Student: The target is the At1g61320/AtMIF1 LRR domain-containing protein from Triticum, or possibly one domain of it, with this sequence: MLTSLRIPHCLNRLKVLLVLSCPLLEDMTLDCGAPALHYRGSLIPMEFAAPLKLTKLSVELLPCHSALGFIFNELPATLLRLEMLSLSCTQLEGVDSVSRLSKCRSLHHLILNWTISDSARGTTDILDLGCLLEAAPSMEKLELHMVMDHFLHKRYRQEDGELRSLPSCPHSHLSLVHISGFIGEKDQLELALHIIHNATVLEALKIDPWPRTANPVRARVKSENRLANGRSVALAFLCKDDHRSVVSVLEDVGE

The starting design is a 63-residue minibinder: GKAERVRDRLRDIVANGTDDDLYDYLIDQYDAVQANGPDPELTAVLMEYKAIYHERIARRANQ

Modelled complex:
Amino acid sequence: MLTSLRIPHCLNRLKVLLVLSCPLLEDMTLDCGAPALHYRGSLIPMEFAAPLKLTKLSVELLPCHSALGFIFNELPATLLRLEMLSLSCTQLEGVDSVSRLSKCRSLHHLILNWTISDSARGTTDILDLGCLLEAAPSMEKLELHMVMDHFLHKRYRQEDGELRSLPSCPHSHLSLVHISGFIGEKDQLELALHIIHNATVLEALKIDPWPRTANPVRARVKSENRLANGRSVALAFLCKDDHRSVVSVLEDVGE
Amino acid sequence: GKAERVRDRLRDIVANGTDDDLYDYLIDQYDAVQANGPDPELTAVLMEYKAIYHERIARRANQ
């Protein structure tokens, strides 16, 4: 019956700490030099002794919570040394929460795993993630893994109107981007275009219709029409404007 | 017609299946409507059972 977890300083040779599915856990104190933490669980108070060697943080909050809000409210200034951050969430972070990523001055690699429920789709605008370019100016690698759980799928077609553009935000560090769960909806395409137009040193943009963050319940939701639509939209609207030859579109299956 | 067959199947799933079974069938039928063109009668059936699915999910979240 574990309700409190304390990791003392004497364990400073620890390379990775995994805290997975501890349902009775009510709080955690980390006072060791581990460079990596992987946490999956509920929202609990966490304390980190500064200065830590923590450079990699992976957080999956259960149930549905804003992971960025948790991180910047509960995990204080020791995050300034993070090089890699992986977050799983079920609701789009507000622009204010995303802007706090600028406090992570060493952040090179961001992984966002995002499940968009049917009830949330109508109030969700994926283009809002374009603010990541301003919020994380030193980011070199971005992975955006979407699980699109909504029922009413609409692929973008040219007669559906003009694609929106955000204000220009040149980014001189972002070189690798992987977007998964790309089923060809308008705001997904608009985000991908924003990245292409503003990431001036982009070397590869991988577009993957298949969701890479498996929700086990939703893992079998793999409409061939949605995957084909994602591939078709990427080929028609991303690859044809790809003068730098950085866009690749992955197959429906395999990785 | 097709709307009647889908309604009969949805009734069976609601009575004898799981929330996941209902979700899976609804997603397949919504995608079929997108692929085959507008079908207002079928769409009305799907909207009715989508509402039932959301009610079931809301009850589970409040347990």

How does it sit on the target?

Tutor: All the structures and outcomes here are computed predictions, so experiments might show something different. The binder uses its second and third helices to surround Phe151, on a target loop. Binder residues Tyr23, Leu26, Ile27 and Tyr30 reach that ring from helix 2, and Lys50 and Tyr53 reach it from helix 3.

Polar contacts lie around this cluster. The binder's Tyr23 hydrogen-bonds to the backbone of target Asp149, and its Asp20 forms a salt bridge with target Arg220. Its Asp31 engages target Ser223 and Arg226, while its Lys50 and His54 both meet target Asp118. This design is our first reference, the best so far, on which each round's swaps are made.

Student: How would Leu26Gly change the binder's engagement with the target?

Tutor: It is predicted to weaken engagement. Leu26 rests against target Phe151, and the variant cannot be placed reliably on the target. Glycine has no side chain to cover the ring and also tends to destabilize helices, so either effect could be responsible.

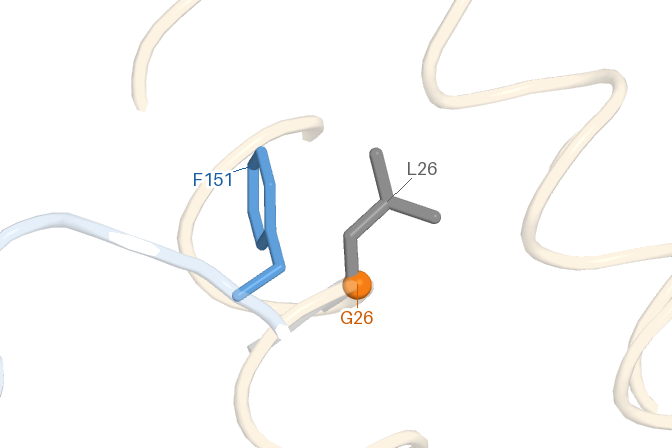
Leu26Gly is overlaid on the earlier pose near target Phe151, with the old side chain in gray, the new residue in orange and the target in blue. Dashes in these pictures mark polar contacts in a single prediction; the text follows the consensus of the predictions, so the two can differ.

Student: What consequence does Ala35His/Tyr53Leu have for binding?

Tutor: Predicted binding becomes weaker. Ala35, in helix 2, has no steady contact with the target, whereas Tyr53 lies against target Phe151. Where the new side chains would sit is uncertain. Losing an aromatic neighbor of that ring is a plausible cause, but the two swaps come together and neither can be singled out.

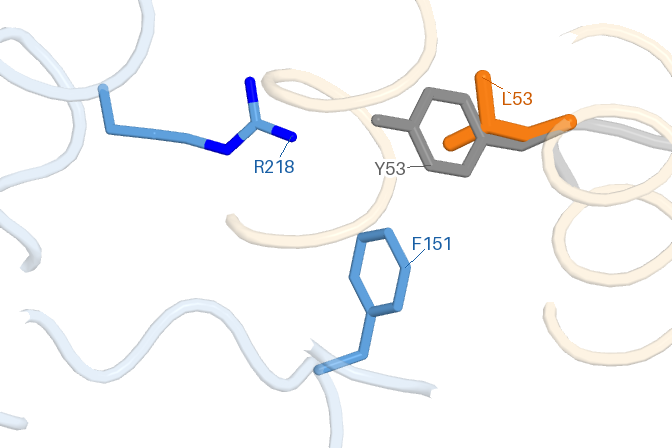
Tyr53Leu is overlaid on the earlier pose, with target Phe151 and Arg218.

Student: Does Asp24Gln/Asp31Tyr undermine what the reference already does well?

Tutor: Yes, the prediction is that it does. In helix 2, Asp24 only grazes target Arg220, but Asp31 hydrogen-bonds to target Ser223 and forms a salt bridge with target Arg226. No dependable arrangement emerges for the variant. A bulky, neutral tyrosine cannot keep that charge pairing, which may explain the loss, though Gln24 could contribute.

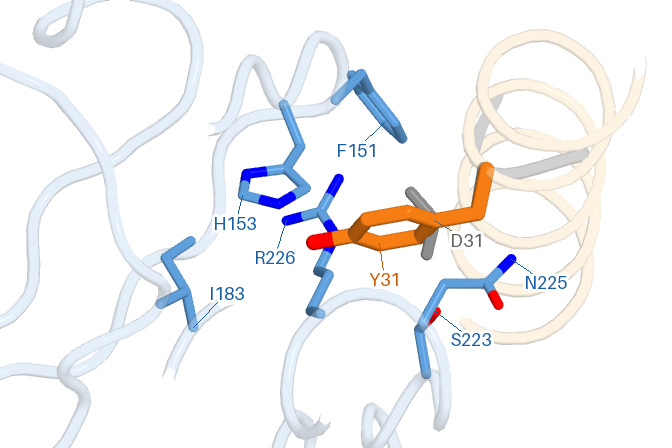
Asp31Tyr is overlaid on the earlier pose, among target residues including Ser223, Asn225 and Arg226.

Student: Would the Glu4Asp variant be preferred over the reference?

Tutor: No, neither is predicted to bind better. Position 4 is in the binder's first helix, and neither acid makes a lasting contact with the target. Shortening a side chain away from the interface seems to matter little, and the swap is not carried forward.

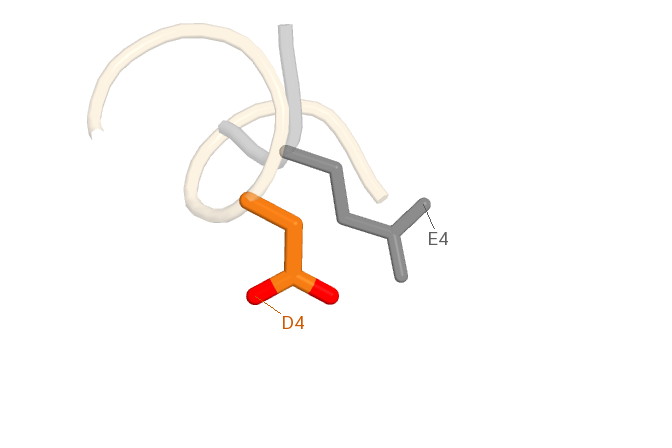
Glu4Asp is shown on the binder, with no target residue near enough to draw.

Student: Suppose Leu26Gln is introduced. What happens to binding?

Tutor: Binding is expected to decrease. Leucine offers target Phe151 a hydrocarbon surface, while glutamine's contacts are unresolved. Glutamine is roughly as large and suits a helix, so this result suggests that the nonpolar character of the side chain matters here.

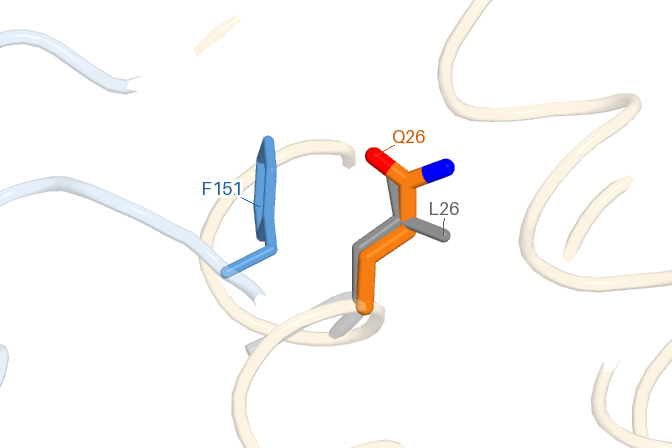
Leu26Gln is overlaid on the earlier pose beside target Phe151.

Student: Does Leu26Trp/Gln34His reduce how well the binder holds onto the target?

Tutor: Yes, the modelled hold is reduced. In the reference, Leu26 meets target Phe151, and Gln34, further along helix 2, just brushes target His153. The variant has no trustworthy placement. Tryptophan may be too large for leucine's space, although its effect cannot be separated from that of the new histidine.

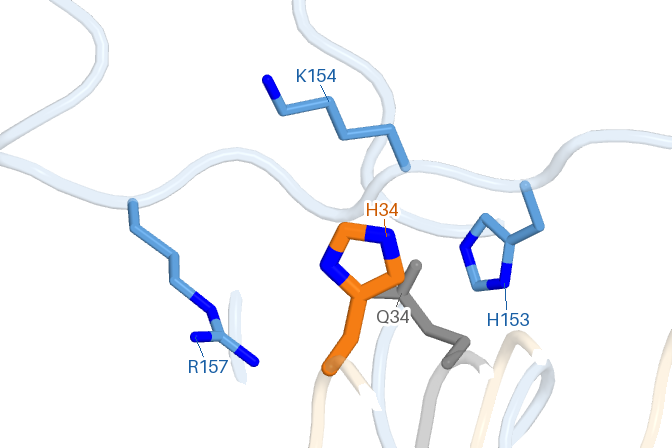
Gln34His is shown with target His153, Lys154 and Arg157.

Student: How would Tyr23Ile change engagement?

Tutor: It weakens predicted engagement. Tyr23 hydrogen-bonds to the backbone of target Asp149 and lies against target Phe151, Arg218 and Val221. Isoleucine's position is unclear, but its side chain has neither a ring nor a hydrogen-bonding group, and the site may depend on one or both.

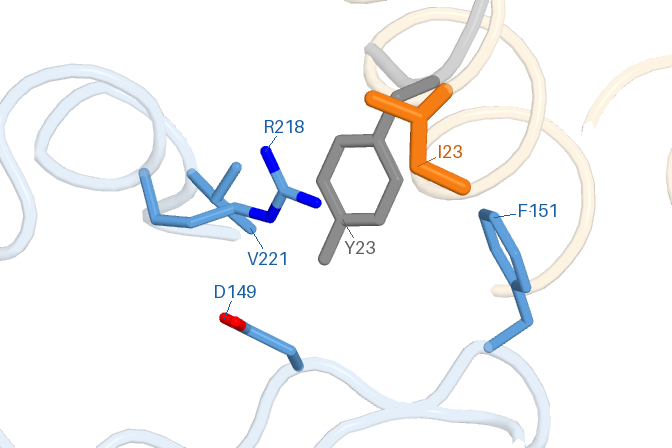
Tyr23Ile is overlaid on the earlier pose, with target Asp149, Phe151, Arg218 and Val221.

Student: What does Lys50Leu do to binding?

Tutor: Computed binding becomes weaker. Lys50 does two jobs, resting against target Phe151 and Asp118 while its charged tip forms a salt bridge with that aspartate. The variant's contacts cannot be read with confidence. Leucine keeps a greasy surface, so the missing charge or shorter reach is a reasonable explanation.

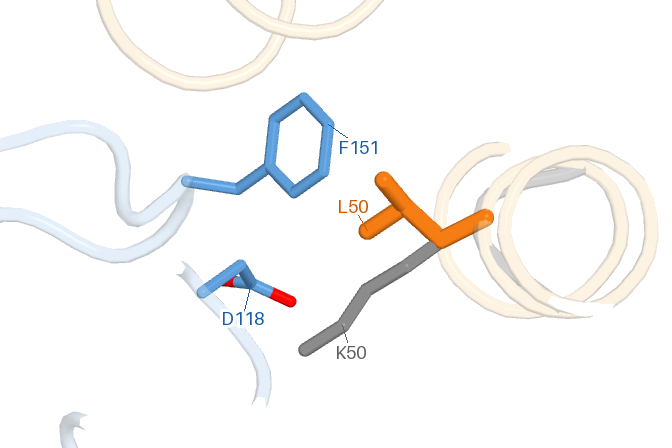
Lys50Leu is overlaid on the earlier pose, with target Asp118 and Phe151.

Student: Does Asp20Asn undermine what the reference does well?

Tutor: No, it is predicted to keep pace. Asp20, in helix 2, pairs with target Arg220, and neutral asparagine cannot form that salt bridge. This hints that the bridge is dispensable, though the variant's placement is too uncertain to say what replaces it. The starting design remains the reference.

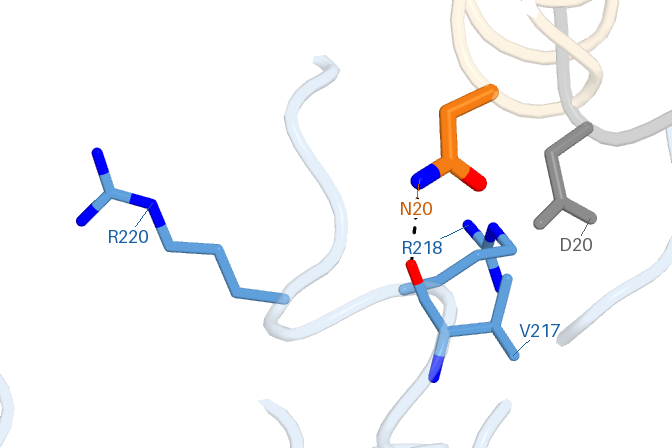
Asp20Asn is shown with target Val217, Arg218 and Arg220.

Student: Would Tyr30Phe be preferred over the reference?

Tutor: Yes, it is predicted to bind better. Tyr30 touches target Phe151, and Phe30 keeps that contact while also reaching target Leu152. The swap removes only a hydroxyl, so the plain ring probably settles more comfortably against this nonpolar stretch of loop. The Phe30 design becomes the reference.

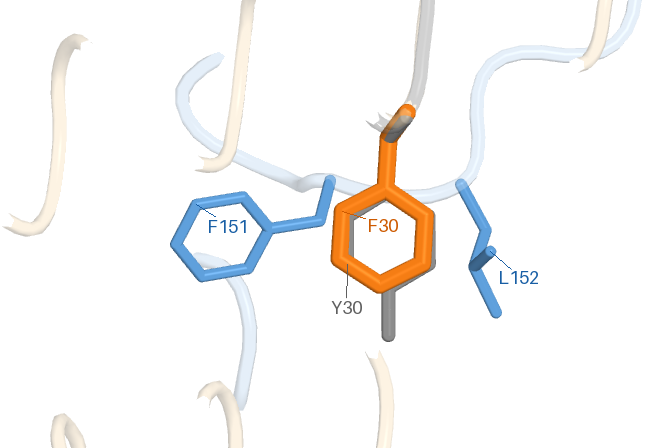
Tyr30Phe is shown with target Phe151 and Leu152.

Student: If Ile27Val/Phe30Tyr goes into that design, what happens to binding?

Tutor: Predicted binding decreases. Ile27 contacts target Phe151 and Arg226, and Phe30 contacts target Phe151 and Leu152; how the variant docks is unsettled. Restoring tyrosine undoes the previous round's gain and could be enough to explain this. The smaller valine may also lose some packing, but this round does not isolate it.

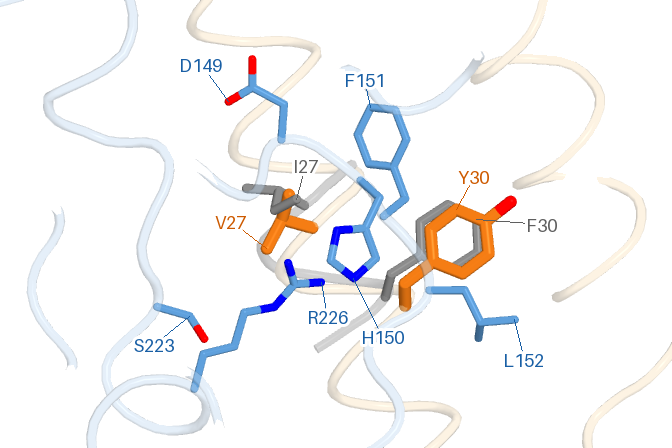
Ile27Val/Phe30Tyr is shown among target residues including Phe151, Leu152 and Arg226.

Student: Does Leu26Glu loosen the binder's hold?

Tutor: Yes, the expected hold is reduced. Leucine's contact with target Phe151 gives way to an arrangement that cannot be pinned down. Burying a negative charge against a nonpolar ring is generally costly. Together with glycine, glutamine and, less cleanly, tryptophan, this points to a need for a medium-sized hydrophobic side chain.

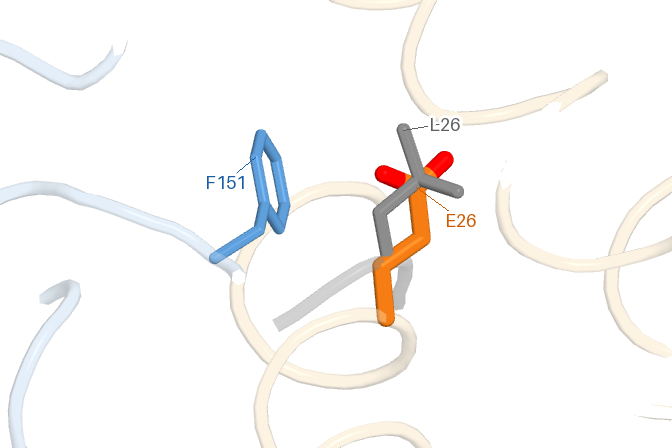
Leu26Glu is shown beside target Phe151.

Student: How would Tyr23His change the binder's engagement?

Tutor: It strengthens predicted engagement by a large margin. In the Phe30 reference, Tyr23 contacts only target Phe151 and lacks the backbone hydrogen bond seen in the starting design. His23 makes that bond to target Asp149 and nestles against target Asp149, Phe151 and Arg220.

The smaller ring seems to put a hydrogen-bond donor at a better distance from the loop while still offering a flat surface. That reading also fits isoleucine, which offers neither. The reference now carries His23 and Phe30.

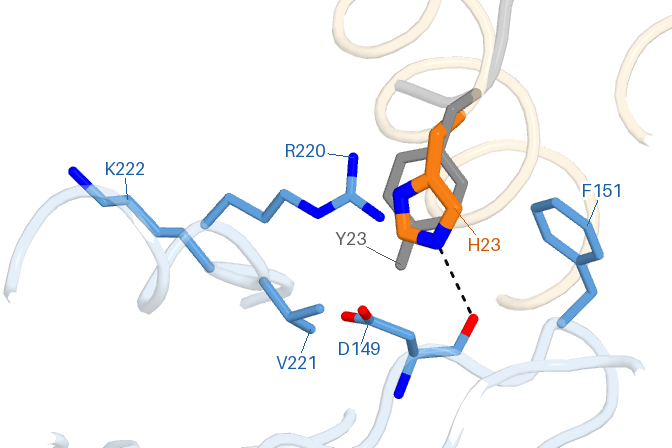
Tyr23His is shown among target residues including Asp149, Phe151 and Arg220.

Student: What consequence does Phe30Ile have?

Tutor: Modelled binding becomes far weaker. Ile30 still touches target Phe151 but loses target Leu152. A salt bridge appears between binder Asp24 and target Arg218, yet it does not make up the difference. Both tyrosine and isoleucine miss target Leu152 and fare worse than phenylalanine, suggesting that this position needs a ring's reach with a nonpolar tip. Phe30 stays.

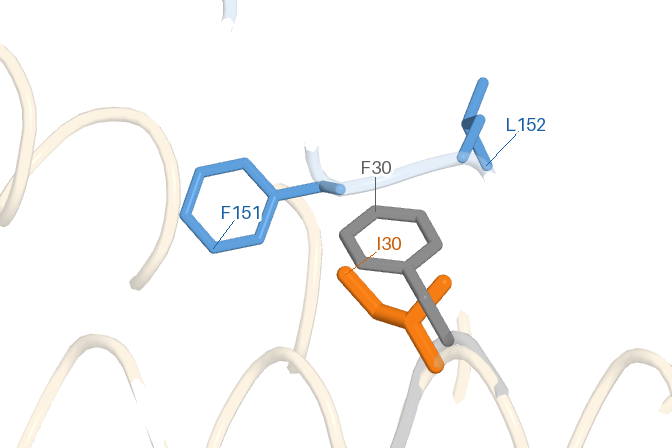
Phe30Ile is shown with target Phe151 and Leu152.

Student: Does Asp20Val/Asp28Leu undermine what the reference already does well?

Tutor: No, it is predicted to build on it. Both positions are in helix 2. Asp20's salt bridge with target Arg220 is exchanged for Val20 leaning on target Arg218. Asp28 scarcely reaches target Ser223, whereas Leu28 sits against both that serine and target Val221. Elsewhere, binder His23 gains a hydrogen bond to target Arg218, and binder Asp24 comes against target Val221.

Replacing two acids with nonpolar side chains appears to broaden the packing along this loop, though neither swap can take the credit alone. Both are carried forward.

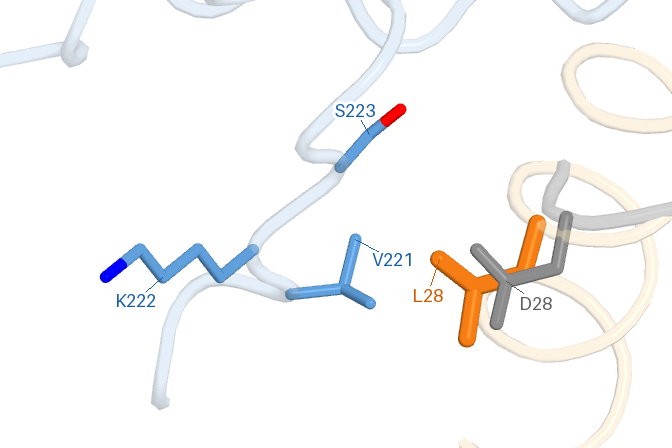
Asp28Leu is shown with target Val221, Lys222 and Ser223.

Student: Which design is best overall?

Tutor: The one carrying Asp20Val/Tyr23His/Asp28Leu/Tyr30Phe. It is predicted to bind far better than the start, and its interface is modelled with confidence.

Its sequence is: GKAERVRDRLRDIVANGTDVDLHDYLILQFDAVQANGPDPELTAVLMEYKAIYHERIARRANQ

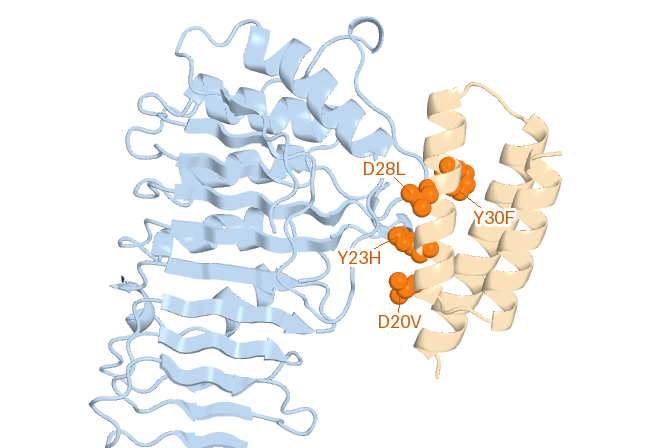
The whole final complex shows the target in pale blue and the binder in pale orange, with the side chains that differ from the start as orange spheres.

Student: So what does this target want from a binder?

Tutor: The predictions favor a close-fitting enclosure for target Phe151, built from binder positions 23, 26, 27, 30, 50 and 53. Position 23 does best with histidine, a compact ring that hydrogen-bonds to the target's Asp149 backbone and to its Arg218. Position 26 favors leucine, and position 30 favors phenylalanine, which also reaches target Leu152. Lysine is preferred to leucine at 50, although its salt bridge is absent from the final model, so charge may not be the reason. Ile27 and Tyr53 look worth keeping, on the weaker evidence of paired swaps.

Around that core, the predictions favor nonpolar Val20 and Leu28, taken together, against target Arg218, Val221 and Ser223. Polar residues complete the modelled rim: binder Asp24 and Asp31 pair with target Arg218 and Arg226 respectively, binder Gln34 bonds to the backbone of target His153, and binder His54 bonds to target Asp118.

On the binder, the predictions argue against glycine or a polar or charged side chain at 26, isoleucine at 23 or 30, and a hydroxyl on the ring at 30. More tentatively, they disfavor a very bulky residue at 26 and giving up the acid at 31.